Editing a minibinder against an ArnR1-like winged helix-turn-helix protein

The target was the ArnR1-like winged helix-turn-helix domain-containing protein from Thermoproteus.

Target sequence: MEEVDADSVLGLLKILVNYGGRANIGELARTWHLTLDELYHVLNTAENLGAVKIEKNTILITRRGLDILRMKFGDLHHLVKLKADELT

Starting binder sequence: SLSPSEIVDEILEVAILVSAGEEDEEEAEKELEELLKQGGVKDAKKVAKKIVSVAKEYRGKENNAEPLINKVLEILKEASPEEIKEIVSQ

In silico complex, binder last:
Amino acid sequence: MEEVDADSVLGLLKILVNYGGRANIGELARTWHLTLDELYHVLNTAENLGAVKIEKNTILITRRGLDILRMKFGDLHHLVKLKADELT
Amino acid sequence: SLSPSEIVDEILEVAILVSAGEEDEEEAEKELEELLKQGGVKDAKKVAKKIVSVAKEYRGKENNAEPLINKVLEILKEASPEEIKEIVSQ
Repeated sequence: MEEVDADSVLGLLKILVNYGGRANIGELARTWHLTLDELYHVLNTAENLGAVKIEKNTILITRRGLDILRMKFGDLHHLVKLKADELT
Repeated sequence: SLSPSEIVDEILEVAILVSAGEEDEEEAEKELEELLKQGGVKDAKKVAKKIVSVAKEYRGKENNAEPLINKVLEILKEASPEEIKEIVSQ
């Protein structure tokens, strides 16, 4: 089983913040140009870290997910300026 | 103890969680009031209610979080002492 790297989880979390903390799974797959299988690998890793909750077709960021973003990028109040191309 | 920058970030976390529907409104107000008090905001309860009200406007929408974050930062800029004002003005 190929391990999901940390940048993919961080990218997911940044996208979720850009959607206001929640997103549709199908929309995430389209935005990242991933198959559903590839996206579910990232989602499951994020859920195991406690960074997201998965409710049917919706992904919700948790406080732990926001804390992970802060640990990597330092300041949430600067995340508003991140672009989608920084996720690749 | 939290630094002024950490206080701002914790406030933003609560606002994002409210907008996502992950945090109860009343619990969020209590958390925000405590954080705002730590930040030196005099009318912490009033400001907390305003932040929750703003976050609720974004609840359940496919929105860019920038408008929510900017509105919360504007509230903090008006209500907070100098240390917080400097952080939110960067």

Nothing here was measured; all structures and outcomes were predicted.

Trial 1, p.Leu17Lys + p.Ala20Ser + p.Asn63Pro, was predicted to hurt binding badly, and the starting design remained the incumbent. In the binder's first helix, Leu17 had rested against target Thr62, Arg63 and Leu66, and Ala20 against target Gly21, while loop residue Asn63 made little contact. The variant could not be placed reliably. Lysine plausibly spoiled a hydrophobic contact and brought positive charge beside target Arg63, though its effect was not isolated.

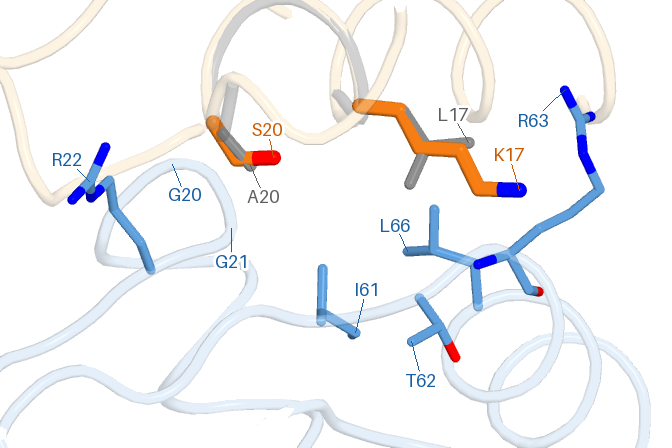
p.Leu17Lys + p.Ala20Ser overlaid on the earlier pose, with old side chains gray, new ones orange, and target residues, including Gly21, Arg63 and Leu66, blue. In every panel, a dashed line is a polar contact in that particular model; the text follows the consensus of the predictions, so the two can differ.

In the presence of p.Glu13Ala + p.Lys61Glu + p.Asn64Leu + p.Leu73Met, trial 2, modelled binding appeared unaffected, and nothing was kept. Alanine removed the salt bridges from first-helix Glu13 to target Arg63 and Arg70. In the binder's loop, Leu64 traded a backbone hydrogen bond with target Asn18 for packing against target Tyr19, and Glu61 stayed peripheral. Binder Met73 lost touch with target His77. The lost contacts were apparently dispensable or offset by new packing.

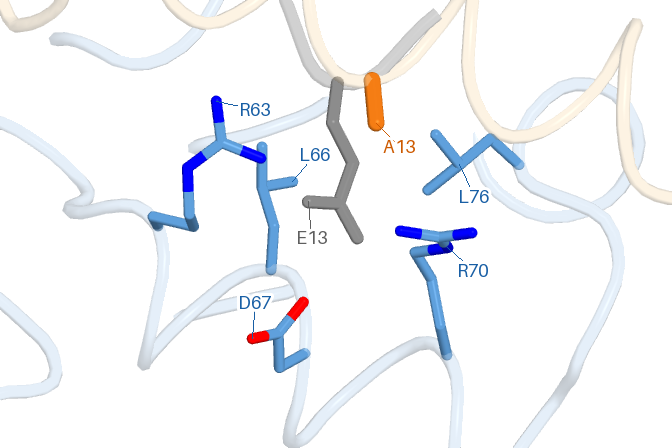
p.Glu13Ala beside target Arg63, Leu66 and Arg70.

By the model's reckoning, trial 3, p.Asp9Leu + p.Glu25Asp + p.Asn64Ser, gave a weaker binder than the incumbent. First-helix Asp9 had hydrogen-bonded to target His77 and the backbone of target Leu76 and His77, which a leucine side chain cannot do. That loss was a likely cause, since binder Glu25 had no stable contact and binder Asn64 bonded through its backbone, but no dependable structure emerged to confirm it.

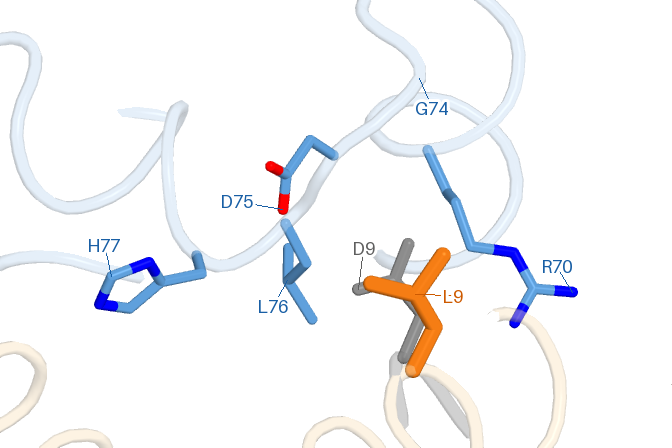
p.Asp9Leu beside target Asp75, Leu76 and His77.

Trial 4, p.Glu13Gln + p.Lys71Arg, seemed binding-neutral in the prediction and was not adopted. Binder Gln13 still lay against target Leu66 and replaced the salt bridges with hydrogen bonds to target Asp67 and Arg70. Relief of repulsion from that aspartate may have balanced the lost attraction. Binder position 71, in the fourth helix, made no lasting contact in either form.

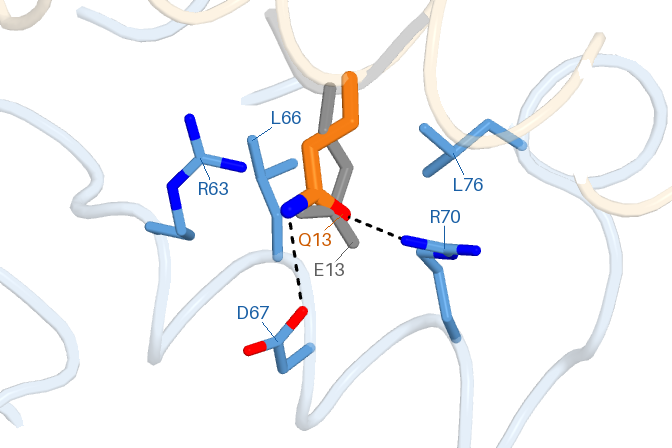
p.Glu13Gln among target Leu66, Asp67 and Arg70.

With p.Glu13Asn + p.Glu22Trp in trial 5, computed binding appeared greatly diminished, and the incumbent stood. The edits removed the salt-bridging charges of both binder Glu13 and loop residue Glu22, which had paired with target Lys53 and touched target Leu60. Tryptophan may have been too bulky there, although the complex was too uncertain to show a clash.

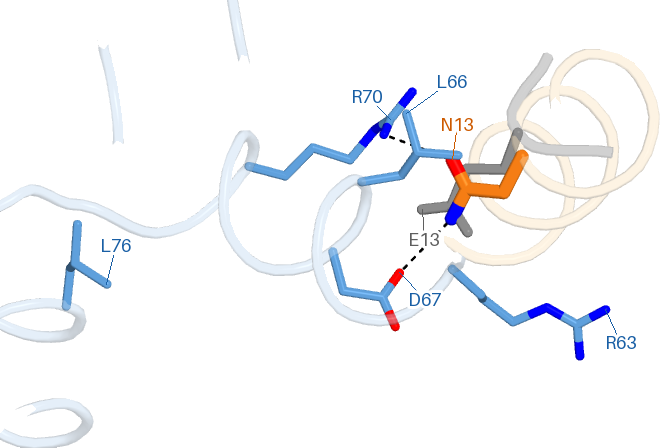
p.Glu13Asn near target Arg63, Asp67 and Arg70.

The model rated trial 6, p.Asp9Ile + p.Glu10Asn + p.Glu23Lys + p.Ala65Asp, a far weaker binder than the incumbent and found no convincing placement. Binder Glu10 and Glu23 had formed salt bridges with target Arg70 and Arg63 respectively, and fourth-helix Ala65 had nestled against target Val17 and Asn18. Losing those bridges, losing binder Asp9's hydrogen bonds or putting a charge against valine could each have contributed.

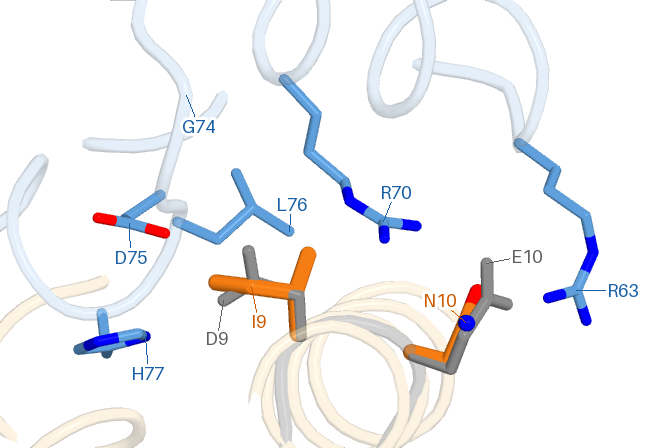
p.Asp9Ile + p.Glu10Asn overlaid on the earlier pose, near target Arg70, Asp75 and His77.

Trial 7, p.Glu13Lys + p.Ala65Asp, was predicted to hurt binding severely and was discarded. No trustworthy complex was obtained, but the old contacts suggested two problems. Binder Lys13 would have faced the positive charges of target Arg63 and Arg70, and binder Asp65 would have pressed a carboxylate against hydrophobic target Val17.

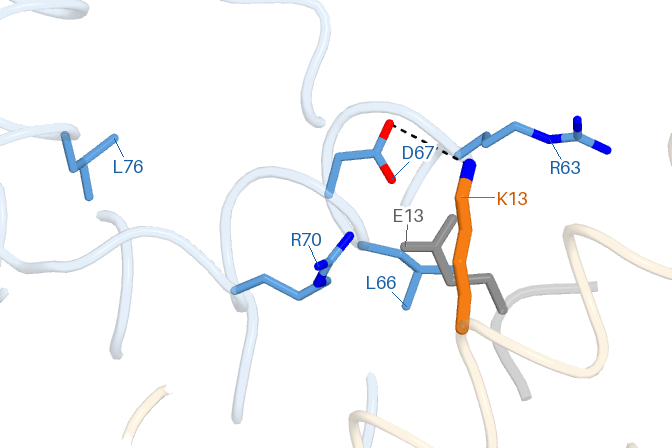
p.Glu13Lys near target Arg63, Asp67 and Arg70.

In the presence of p.Leu17Lys + p.Glu31Tyr + p.Gln90His, trial 8, modelled binding appeared sharply reduced, leaving the incumbent in place. Binder Leu17 had packed against target Arg63 and second-helix Glu31 had formed a salt bridge with it, whereas the binder's terminal Gln90 only grazed target His78. The new arrangement was unresolved, but adding a positive charge and removing a negative one probably made a poor setting for the arginine.

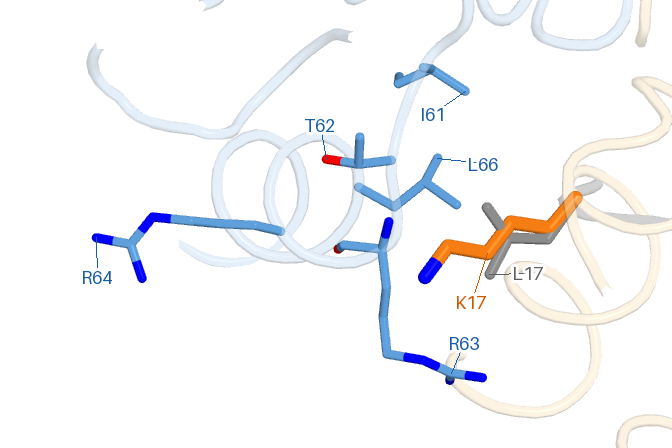
p.Leu17Lys overlaid on the earlier pose, beside target Thr62, Arg63 and Leu66.

By the model's reckoning, trial 9, p.Asp9Glu + p.Asn64Asp, bound about as well as the incumbent, which stayed. Binder Glu9 kept the hydrogen bond to the target Leu76 backbone, along with the nearby like charge of target Asp75. Binder Asp64 preserved the backbone bond to target Asn18. These retained bonds may explain why a few losses elsewhere were tolerated.

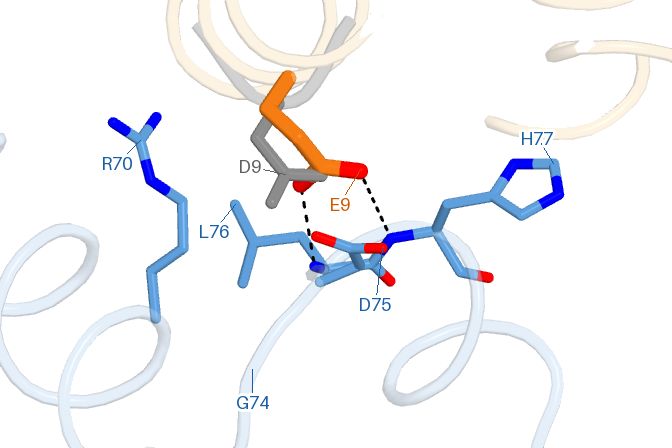
p.Asp9Glu beside target Arg70, Asp75 and Leu76.

Trial 10, p.Val14Met + p.Ile16Phe + p.Ala20Gln, seemed very harmful to predicted binding and was dropped. All three edits enlarged first-helix side chains. Binder Val14 had only brushed target Arg63, but Ile16 had sat against target Leu66 and Ala20 against target Gly21. Crowding was a reasonable inference, since alanine against glycine implies a close approach, though the variant's position remained uncertain.

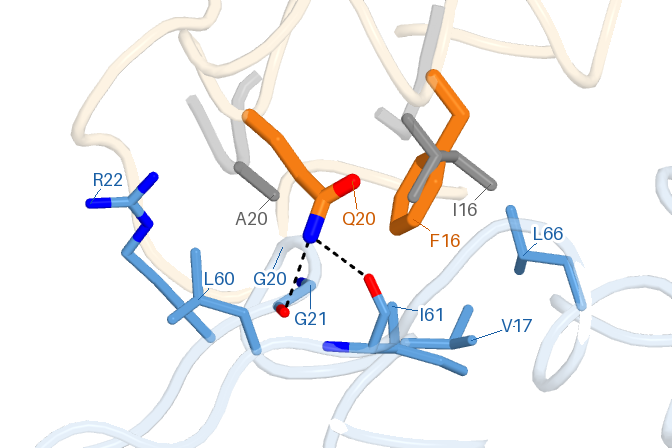
p.Ile16Phe + p.Ala20Gln near target Gly20, Gly21 and Leu66.

With p.Glu13Gln + p.Leu17Lys + p.Glu66Phe + p.Leu73Phe in trial 11, computed binding appeared far below the incumbent's, and no reliable complex emerged. In the binder's fourth helix, Glu66 had contacted target Val80 and Leu73 target His77. Since binder Gln13 had been tolerated earlier, suspicion fell again on Lys17, although the phenylalanines could not be cleared.

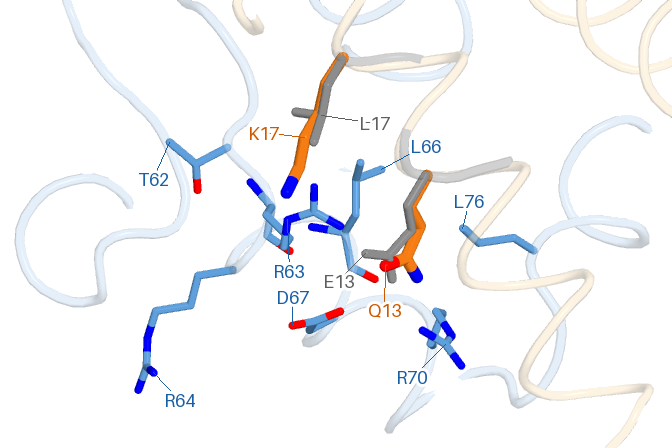
p.Glu13Gln + p.Leu17Lys overlaid on the earlier pose, near target Arg63, Leu66 and Arg70.

The model judged trial 12, p.Asp9Glu + p.Glu66Leu, about as good a binder as the incumbent, so neither edit was kept. Binder Glu9 hydrogen-bonded to the target Leu76 backbone and to target His77, much as aspartate had. Binder Leu66 only skimmed target Val80 and Ala84, so it apparently added little hydrophobic contact here.

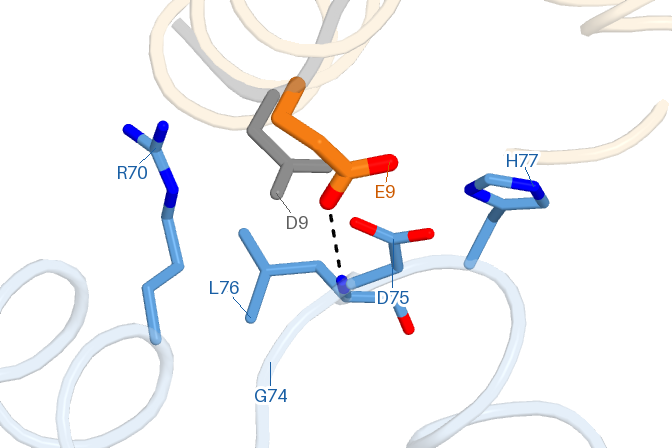
p.Asp9Glu beside target Asp75, Leu76 and His77.

Trial 13, p.Glu22Met + p.Glu66Leu, was predicted to help binding and became the incumbent. Binder Met22 gave up the salt bridge but still lay against target Lys53 and Leu60, without a like charge near target Glu55. Binder Leu66 packed against target Val80 and Lys81. Elsewhere, binder Ala65 and Ile69 gained packing, while Asp9 lost its hold on target Leu76. Nonpolar side chains plausibly suited both partly hydrophobic patches, though neither edit was tested alone.

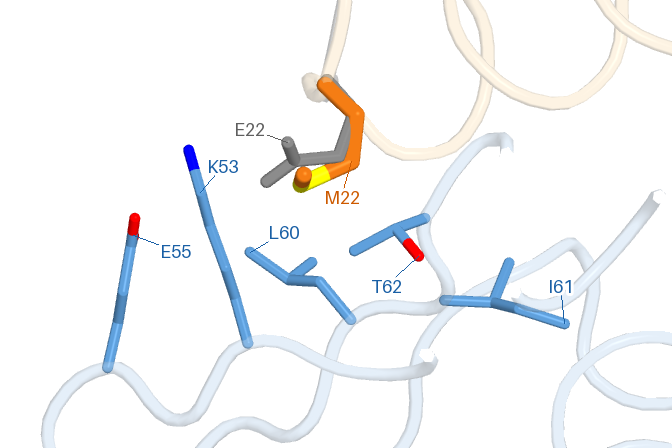
p.Glu22Met among target Lys53, Glu55 and Leu60.

In the presence of p.Asp9Asn + p.Ala65Val, trial 14, modelled binding appeared diminished, and the pair was rejected. Binder Asn9 gained hydrogen bonds to target Asp75 and the target Leu76 backbone. Binder Val65 still touched target Val17 but lost alanine's contact with target Val80 and its backbone bond to target Asn18. Those losses may have outweighed the gains in this setting.

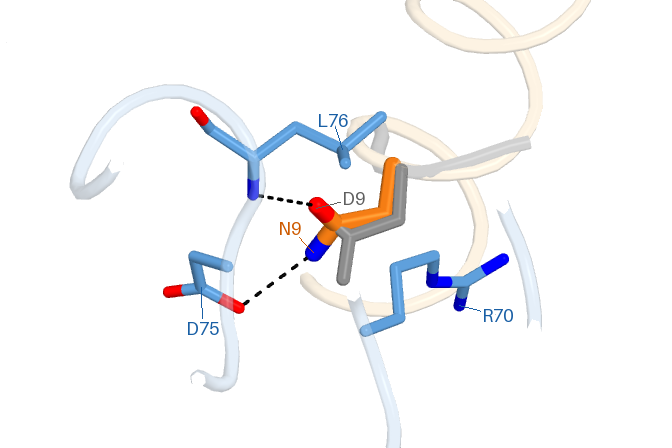
p.Asp9Asn beside target Arg70, Asp75 and Leu76.

By the model's reckoning, trial 15, p.Asp9Glu + p.Met22Ala + p.Tyr58Ile + p.Leu73Phe, roughly matched the incumbent without replacing it. Binder Ala22 no longer reached target Lys53 or Leu60, perhaps offset by binder Glu9 bonding to target His77 and the target Leu76 backbone. Binder Phe73 maintained the contact with target His77, and third-helix position 58 had no stable contact before or after.

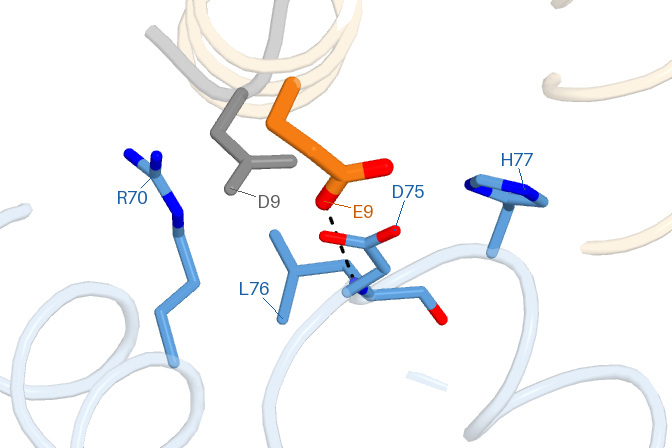
p.Asp9Glu near target Asp75, Leu76 and His77.

Trial 16, p.Glu6Asp + p.Asp9Asn + p.Ser19Gln + p.Asn70Gln, seemed to help predicted binding, and all four edits were carried forward. Binder Asp6 formed a salt bridge with target Arg70, which glutamate had hardly touched. Binder Asn9 replaced a like-charge pairing with a hydrogen bond to target Asp75 and also bonded to the target Leu76 backbone. Binder Gln19 packed against target Gly20 where serine had hydrogen-bonded, and binder Gln70 made no lasting contact. Better charge matching along the first helix was a plausible explanation, but no edit could take sole credit.

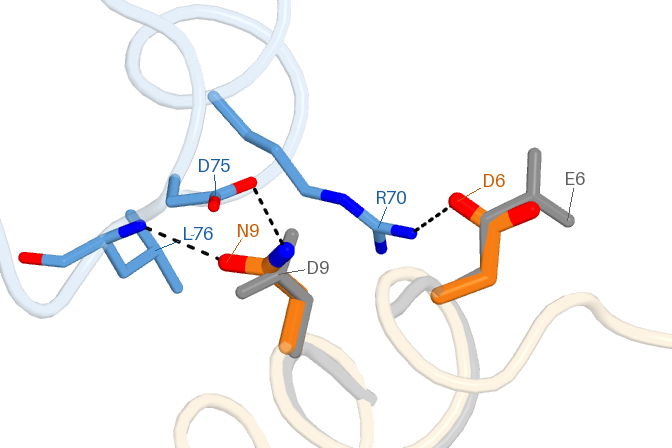
p.Glu6Asp + p.Asp9Asn beside target Arg70, Asp75 and Leu76.

With p.Asp6Ala + p.Glu23Leu + p.Glu31Ala + p.Leu66Ile in trial 17, computed binding appeared greatly weakened, and nothing was kept. The variant, which could not be positioned with confidence, lacked the acids that had linked binder position 6 to target Arg70 and positions 23 and 31 to target Arg63. That probably mattered more than reshaping binder Leu66 against target Val80.

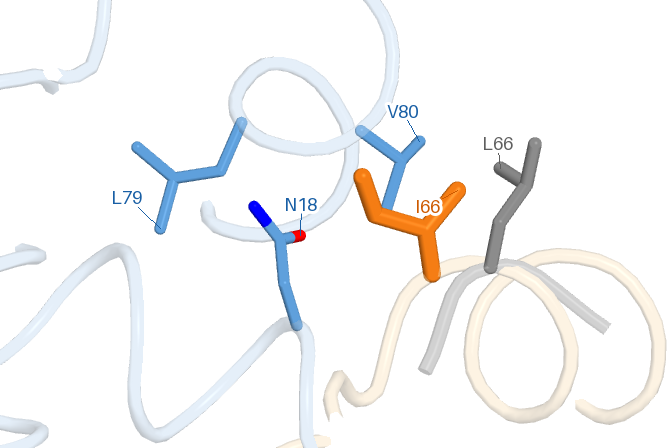
p.Leu66Ile overlaid on the earlier pose, near target Asn18, Leu79 and Val80.

The model rated trial 18, p.Arg59Glu + p.Glu62Gly + p.Ala65Val, a stronger binder than the incumbent, which it replaced. Binder Val65 kept alanine's contact with target Val17, added a backbone hydrogen bond to it and reached target Gly20. In the preceding binder loop, Glu59 made no stable contact and Gly62 only a faint one. Since valine had been part of a setback in trial 14, the altered loop or the edits from trial 16 may have helped it settle.

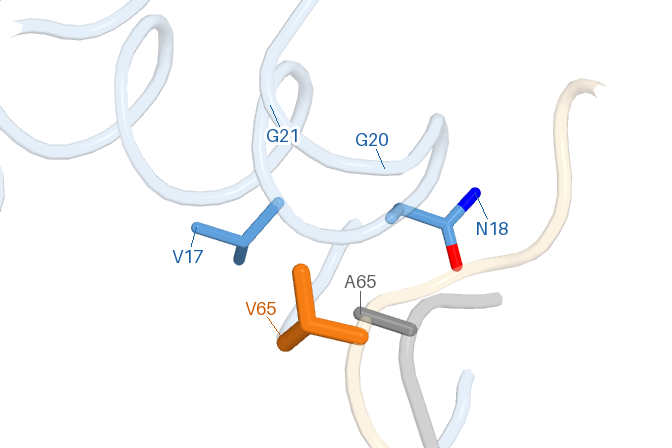
p.Ala65Val beside target Val17, Asn18 and Gly20.

Trial 19, p.Asp6Glu + p.Glu13Asn + p.Asn64Ser, seemed binding-neutral in the prediction and was not adopted. Binder positions 6, 10 and 13 all lost their salt bridges to target Arg70. Binder Asn13 stayed against target Leu66 and hydrogen-bonded to target Asp67, while binder Ser64 kept the contacts with target Asn18. The contacts did not fully explain why the lost bridges cost so little.

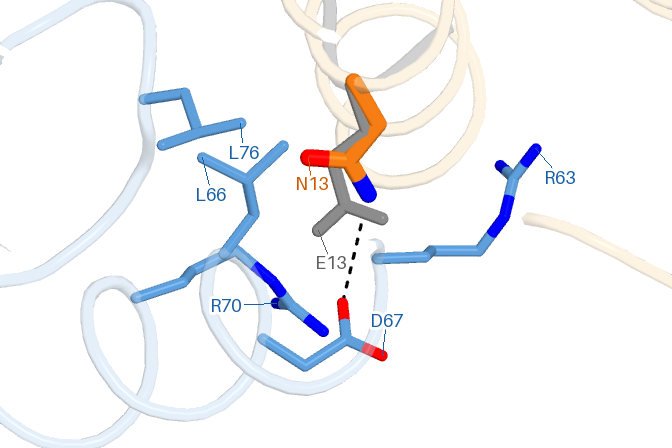
p.Glu13Asn among target Leu66, Asp67 and Arg70.

The best design overall came from trial 18 and was predicted to bind far better than the start, with a confidently modelled interface. It carried p.Glu6Asp + p.Asp9Asn + p.Ser19Gln + p.Glu22Met + p.Arg59Glu + p.Glu62Gly + p.Ala65Val + p.Glu66Leu + p.Asn70Gln.

Final binder sequence: SLSPSDIVNEILEVAILVQAGMEDEEEAEKELEELLKQGGVKDAKKVAKKIVSVAKEYEGKGNNVLPLIQKVLEILKEASPEEIKEIVSQ

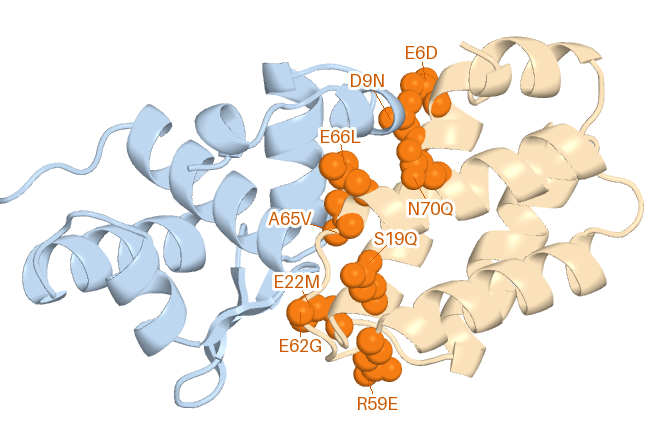
The whole final complex, with the target pale blue, the binder pale orange and side chains that differ from the start as orange spheres.

The predictions favored a hydrophobic center with acidic and polar edges. Binder Leu12, Ile16 and Leu17 covered the patch around target Leu66 and Leu76, with small Ala20 against target Gly21. Binder Val65, Leu66, Ile69 and Leu73 extended the packing over target Val17, His77, Leu79 and Val80, although the valine edit's value seemed to depend on context. Binder Met22 suited the patch at target Leu60.

At the edges, the predictions favored acids at binder positions 10, 23 and 31 around target Arg63, and a hydrogen-bonding side chain at position 9, such as asparagine, facing target Asp75 and Leu76. Salt bridges to target Arg70 looked more negotiable, and binder position 13 tolerated neutral residues. The changes to avoid, all inferred from combined edits, were lysine at binder positions 13, 17 or 23, loss of the acids at 23 and 31, a hydrophobic residue at 9, aspartate at 65, and much added bulk at 16, 20 or 22.